Mutating a minibinder against a Zn-ribbon-containing protein

The target is a Zn-ribbon-containing protein from Methanopyri.

Target sequence: MSLRCPRCGGPVRPSLDRLECEECEWSKELRSRPRKDTRLKWMKEYARRFLREEFDDCGVSEVIVRGPRGKGAGYLAATVYVDDHHKAIGKDGSRVKEVEEKLETLADELGVPPVRITVHPSSALGRR

Starting binder: QRAYRRMFEERAAELKELLENRGGEIDIDKVYFPLFTAQHNMRQAGISDSPEFQDLRRRAFEILLQ

Every structure here is a computed model of the two proteins together, and every binding outcome is predicted from such models rather than measured.

1. Problem: If the A3V/L65H mutant were built, would it outbind the starting design? Solution: Probably not; it is predicted to fall far short. Binder Ala3 in helix 1 lies against target Phe50, Glu53 and Glu54, and Leu65 in helix 3 against target Leu19 and Lys28. The mutant cannot be placed reliably, so its contacts are unknown. Valine may crowd the first site, or polar histidine may suit the second poorly. The starting design stays.

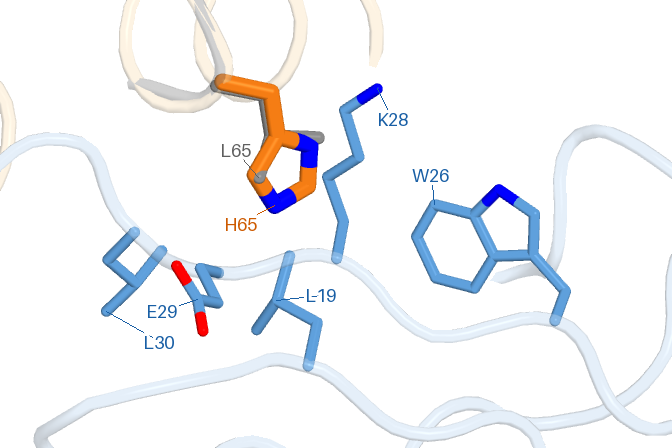
L65H, overlaid on the earlier pose, with the old side chain gray, the new one orange, and target residues including Leu19 and Lys28 blue. In every panel, a dashed line is a polar contact in that particular model; the discussion ignores those that don't recur across predictions.

2. Problem: Does binding get better or worse with E25K, H40F and R43Q? Solution: Much worse, most likely. In helix 2, binder His40 rests on target Thr105 and Leu106, and binder Arg43 forms a salt bridge with target Glu109. The binder's loop residue Glu25 has no steady partner. Neutral glutamine cannot keep that bridge, but with no trustworthy model of the bound mutant, the cause stays open.

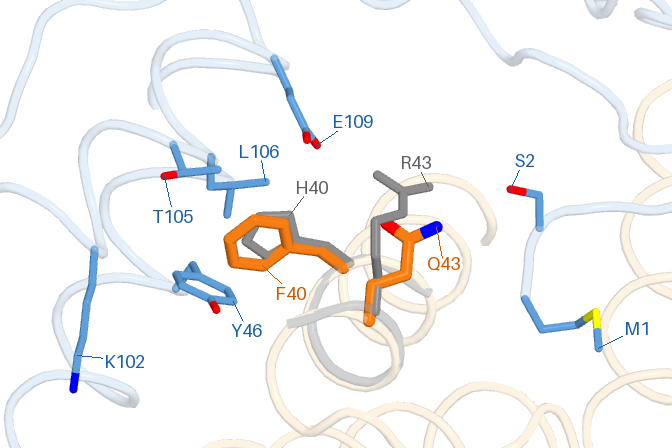
H40F and R43Q, overlaid on the earlier pose, near target Thr105, Leu106 and Glu109.

3. Problem: Would you expect T37A to loosen the binder's hold? Solution: No, the predicted hold tightens. In helix 2, Thr37 touches target Tyr46 and Leu106, whereas alanine meets target Trp42 and Tyr46. The binder shifts, and its Tyr4 leaves target Lys102 for Glu53 and Glu54. A smaller, nonpolar side chain may let the helix settle against the aromatic rings. T37A is carried forward.

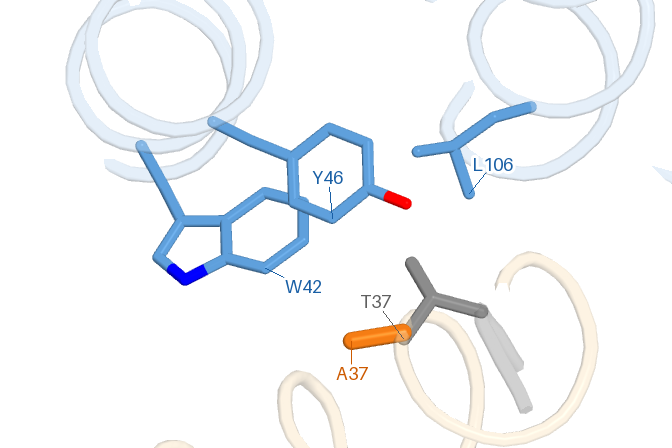
T37A beside target Trp42, Tyr46 and Leu106.

4. Problem: Would a mutant with Y32L, H40F and R58D beat the best design so far? Solution: Probably not; it is expected to bind less well. Leucine at 32 in helix 2 keeps target Pro34 but exchanges Arg33, Arg39 and Leu110 for Leu16 and Trp42. Phenylalanine at 40 loses histidine's hydrogen bonds to target Tyr46 and the Lys102 backbone, while aspartate at 58 in helix 3 gains one to the target Leu3 backbone. The whole binder also moves, and no single mutation can be blamed.

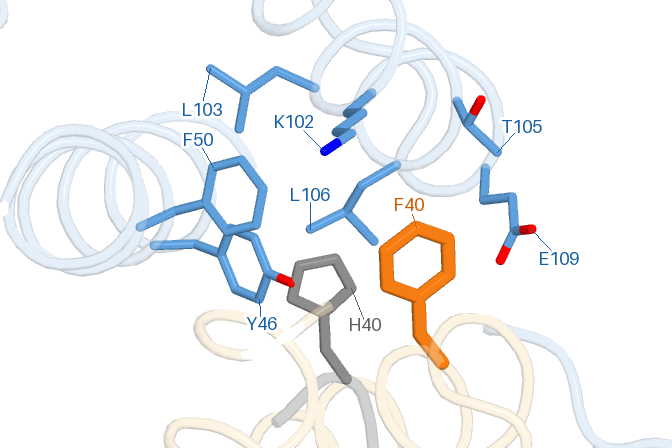
H40F among target Tyr46, Lys102, Thr105 and Leu106.

5. Problem: Do M7L, R11F and F36L make binding worse or better? Solution: Better, most likely. In helix 1, Met7 only grazes target Glu53, but leucine nestles among target Tyr46, Arg49, Phe50 and Glu53. Binder Arg11 puts a positive charge near target Arg49; phenylalanine instead lies against that residue and Tyr46. In helix 2, leucine at 36 keeps target Leu110 and releases Pro14 and Glu109 as the pose shifts. More nonpolar burial and less repulsion plausibly contribute, and all three mutations are kept.

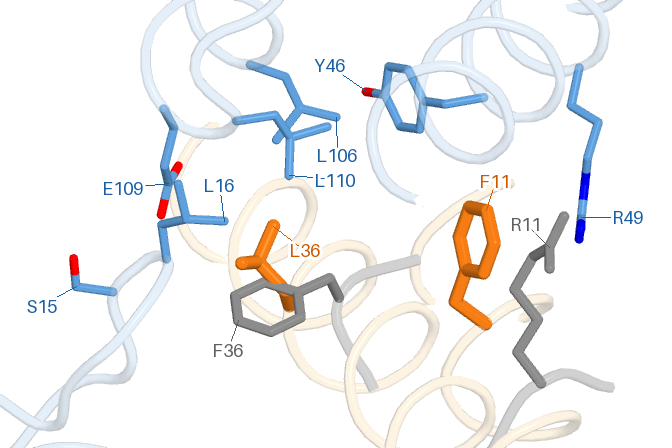
F36L and R11F with target Tyr46, Arg49 and Leu110.

6. Problem: Should D29Q, H40F and F61I weaken the grip? Solution: No, the modelled grip is about unchanged. Asp29 in helix 2 hardly reaches the target, while glutamine hydrogen-bonds to target Ser32 and leans on Pro34 and Trp42. Phenylalanine at 40 adds target Tyr46 and Glu109, but isoleucine at 61 in helix 3 loses target Pro14. Gains and losses may cancel, or each may matter little. None is kept.

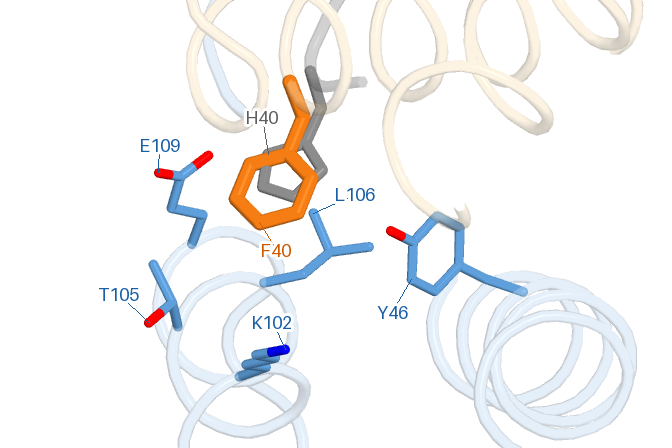
H40F near target Tyr46, Thr105, Leu106 and Glu109.

7. Problem: Assuming N41S were made, would it outperform the best design so far? Solution: Probably not; predicted binding is weaker. Asn41 in helix 2 both rests against target Tyr46 and hydrogen-bonds to it. With serine, only a backbone hydrogen bond links this position to the tyrosine. The shorter side chain seems unable to supply asparagine's reach and fit.

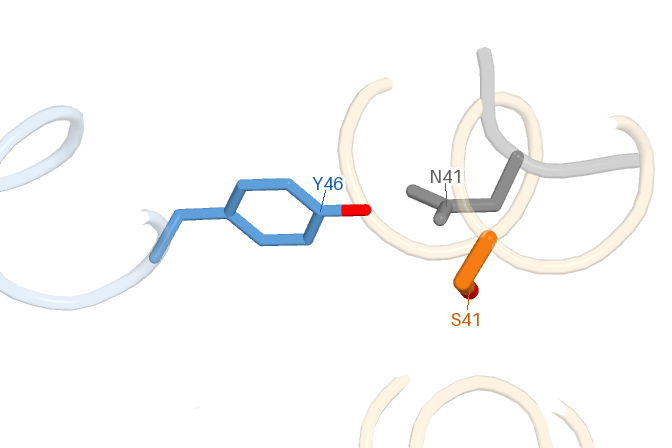
N41S next to target Tyr46.

8. Problem: Which way does binding go with L7Q? Solution: Sharply down, the prediction says. Glutamine in helix 1 still touches target Arg49 and Phe50, but loses leucine's contacts with target Tyr46 and Glu53. Since this mutation comes alone, the loss traces to position 7. A polar amide is probably costly to bury beside aromatic rings without a hydrogen bond in return.

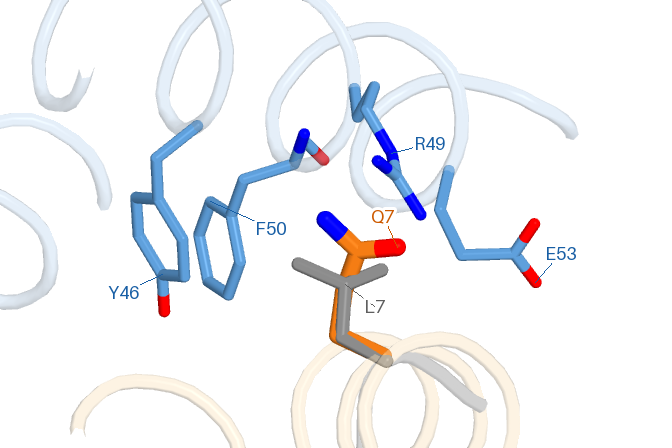
L7Q among target Tyr46, Arg49, Phe50 and Glu53.

9. Problem: Would H40F with R58D loosen the hold? Solution: No, the computed hold stays much the same. Arg58 only brushes target Leu3, whereas aspartate contacts target Met1 and Ser2 and hydrogen-bonds to the Ser2 and Leu3 backbone. Phenylalanine again broadens the contact at 40. Neither is kept. Their harmlessness here casts suspicion on Y32L in mutant 4, although the surrounding design has since changed.

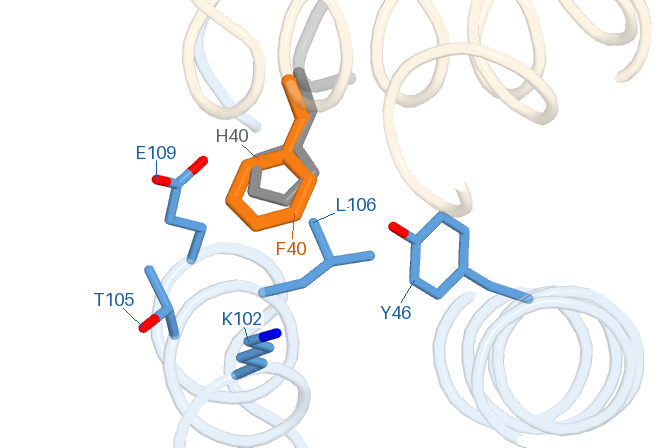
H40F beside target Tyr46, Lys102 and Leu106.

10. Problem: Would H40F alone beat the best design so far? Solution: Probably not; the two are predicted to be about even. Phenylalanine keeps histidine's partners, target Thr105 and Leu106, and adds Tyr46 and Glu109. Binder Arg43 switches its salt bridge from target Glu22 to Glu109. Either ring apparently serves here, and the extra contact brings no clear benefit, so histidine stays.

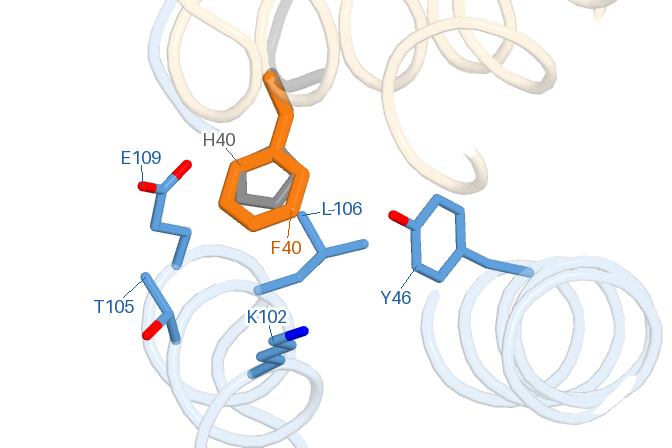
H40F with target Thr105, Leu106 and Glu109.

11. Problem: Is binding better or worse with E10D, D29Y and F61L? Solution: Most likely neither. Shortening Glu10 in helix 1 removes a salt bridge to target Arg49, but also a like-charge encounter with target Glu53. Tyrosine at 29 hydrogen-bonds to target Ser32 and the Arg33 backbone and lies against Pro34 and Trp42. Leucine at 61 retains target Leu3 but loses Pro14 and Leu19. These trades may offset one another, and none is adopted.

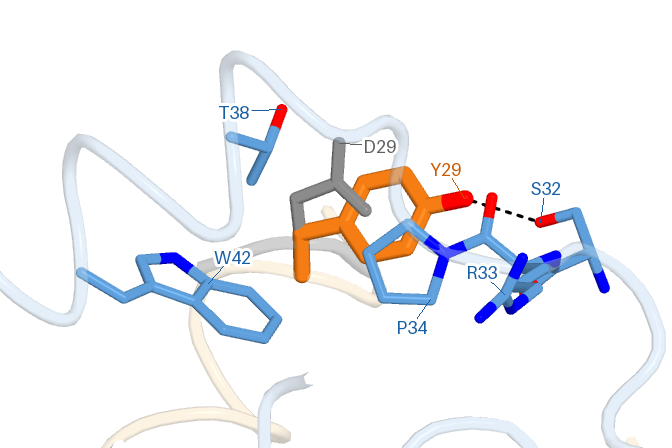
D29Y near target Ser32, Arg33, Pro34 and Trp42.

12. Problem: Would you expect L7Y and R43K to slacken the hold? Solution: Yes, it is predicted to loosen greatly. Tyrosine at 7 hydrogen-bonds to the backbone of target Arg49 and Phe50 but loses Tyr46. Lysine at 43 gives up arginine's salt bridge with target Glu22 and only skims Glu109. Either mutation could be responsible, though the parallel with L7Q suggests that position 7 needs leucine's nonpolar fit against target Tyr46.

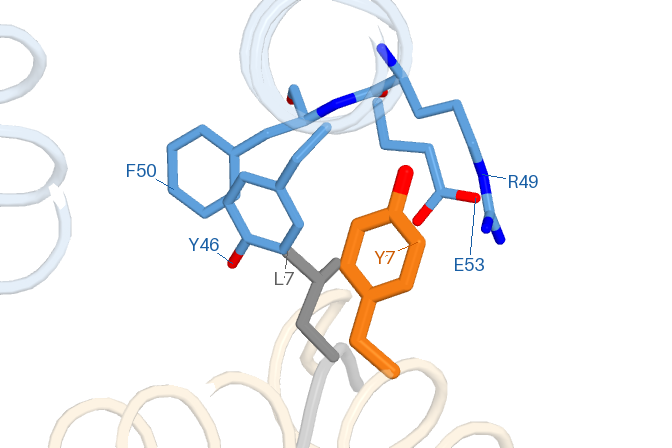
L7Y among target Tyr46, Arg49, Phe50 and Glu53.

13. Problem: If built, would F11W/H40S/R57M bind better than the best design so far? Solution: Probably not; it is expected to trail badly. Tryptophan at 11 keeps target Tyr46 and Arg49, and methionine at 57 in helix 3 swaps a faint touch on target Leu3 for contact with Ser2. Serine at 40 loses target Thr105 and Leu106. Removing the ring at 40 is a plausible cause, but tryptophan's bulk may also matter.

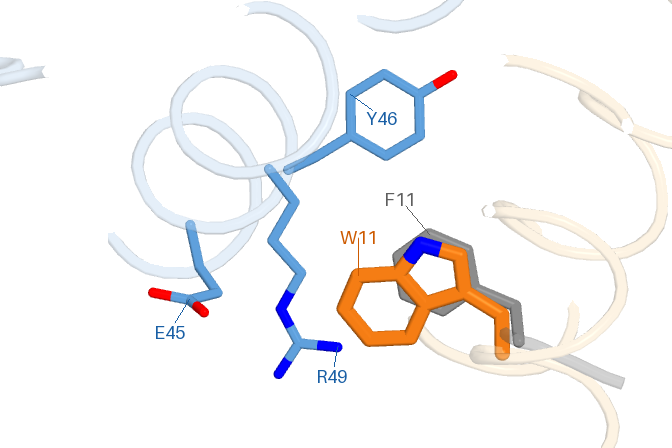
F11W beside target Glu45, Tyr46 and Arg49.

14. Problem: Do A37P, R57Y and L64F help or hurt binding? Solution: They most likely hurt it severely. Proline at 37 makes fuller contact with target Tyr46, tyrosine at 57 lies on target Leu3 and Pro14, and position 64 in helix 3 keeps its backbone hydrogen bond to target Arg31. These contacts do not explain the drop. Proline may distort helix 2, where binder Phe33 loses target Tyr46 and binder Leu36 loses target Leu110.

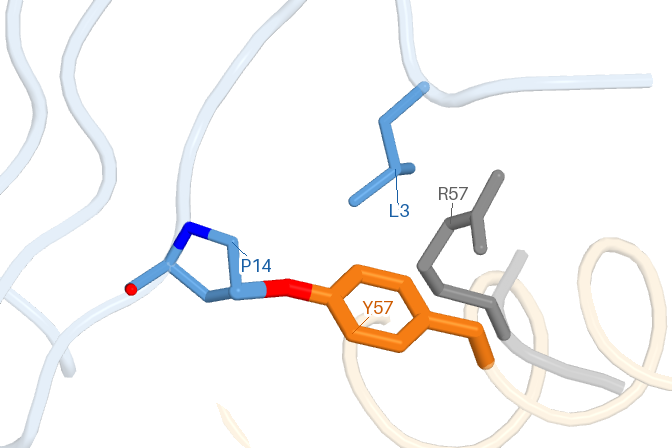
R57Y with target Leu3 and Pro14.

15. Problem: Would Y4F and Y32Q loosen the grip? Solution: No, the modelled grip tightens. Phenylalanine at 4 in helix 1 keeps target Phe50 and Lys102 while shedding a hydroxyl. Glutamine at 32 preserves the hydrogen bonds to the target Ser15 and Leu16 backbone and still meets Pro34 and Trp42, but no longer presses on Leu16 or Leu30. Binder Leu36 moves from target Leu110 to Pro14 and Ser15. Easier burial at 4 or reduced bulk at 32 could explain the gain. Both are carried forward.

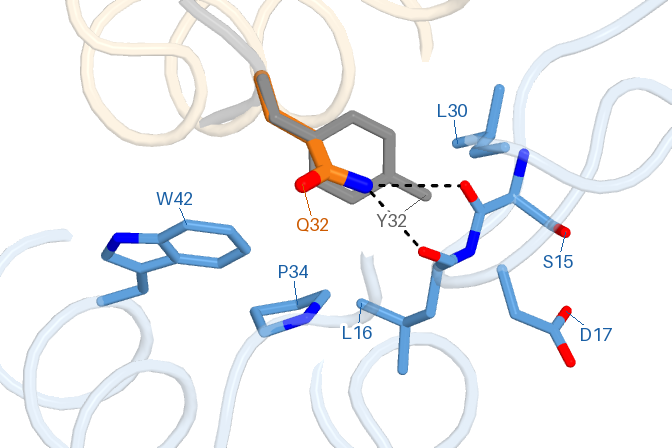
Y32Q near target Ser15, Leu16, Pro34 and Trp42.

16. Problem: Would a mutant carrying N41F and R43K surpass the best design so far? Solution: Probably not; its predicted binding is far weaker. Phenylalanine at 41 still touches target Tyr46 but cannot make asparagine's hydrogen bond, and binder Phe11 loses that tyrosine too. Lysine at 43 drops the salt bridge to target Glu22 and finds no lasting partner. Both polar losses may count.

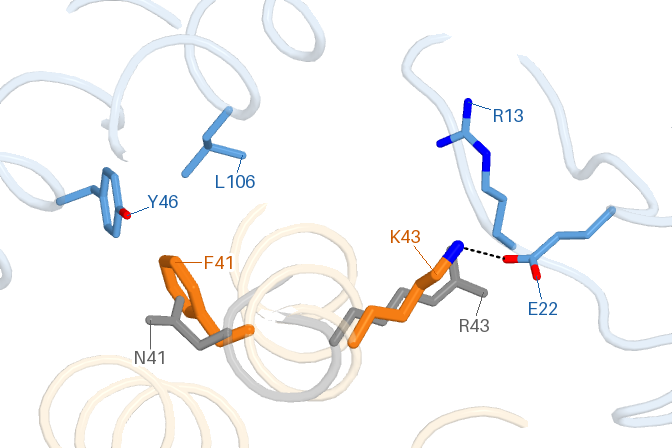
N41F and R43K with target Arg13, Glu22 and Tyr46.

17. Problem: Does binding improve or decline with F4N, H40W and N41L? Solution: It most likely declines steeply. Asparagine at 4 loses target Lys102 and scarcely reaches Phe50. Tryptophan at 40 leaves target Thr105, gaining Leu110 and a hydrogen bond to Glu109. Leucine at 41 touches target Tyr46 without hydrogen-bonding to it. This fits the earlier signs that asparagine matters at 41, though the lost ring at 4 may share the blame.

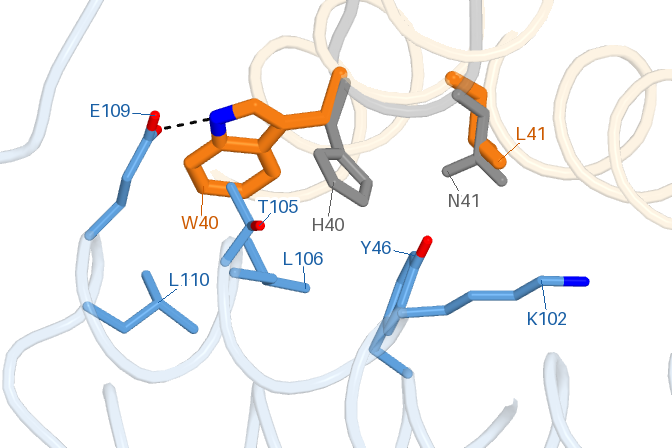
H40W and N41L among target Tyr46, Leu106, Glu109 and Leu110.

The best design overall is mutant 15, which carries Y4F, M7L, R11F, Y32Q, F36L and T37A and is predicted to bind far better than the starting design.

Final binder: QRAFRRLFEEFAAELKELLENRGGEIDIDKVQFPLLAAQHNMRQAGISDSPEFQDLRRRAFEILLQ

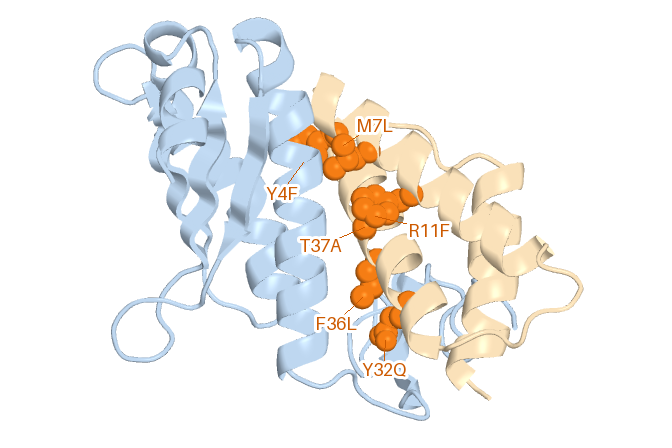
The final complex, with the target pale blue, the binder pale orange and the side chains changed from the start as orange spheres.

The predictions favor a nonpolar face on binder helix 1, with Phe4, Leu7 and Phe11 covering the target's surface around Tyr46, Arg49 and Phe50. Of these, Leu7 has the most direct support. Binder Arg6 flanks that face by pairing with target Glu53, while binder Glu10 and Glu14 pair with target Arg49.

On helix 2, they favor a small alanine at 37 and an asparagine at 41 that hydrogen-bonds to target Tyr46. Histidine and phenylalanine serve about equally at 40. Evidence from combined mutations also supports glutamine at 32 facing the target's backbone, leucine at 36 and a salt-bridging arginine at 43. On helix 3, binder Phe61 and Leu65 provide nonpolar cover for the patch around target Met1, Leu3 and Leu19.

The predictions argue against glutamine at 7 and serine at 41. Less certainly, they also disfavor tyrosine at 7, proline at 37, small polar residues at 4 or 40, nonpolar residues at 41 and replacing binder Arg43. Mutants with extra hydrogen bonds from positions 29 or 58 show no predicted gain, so the fit around target Tyr46 appears to deserve priority.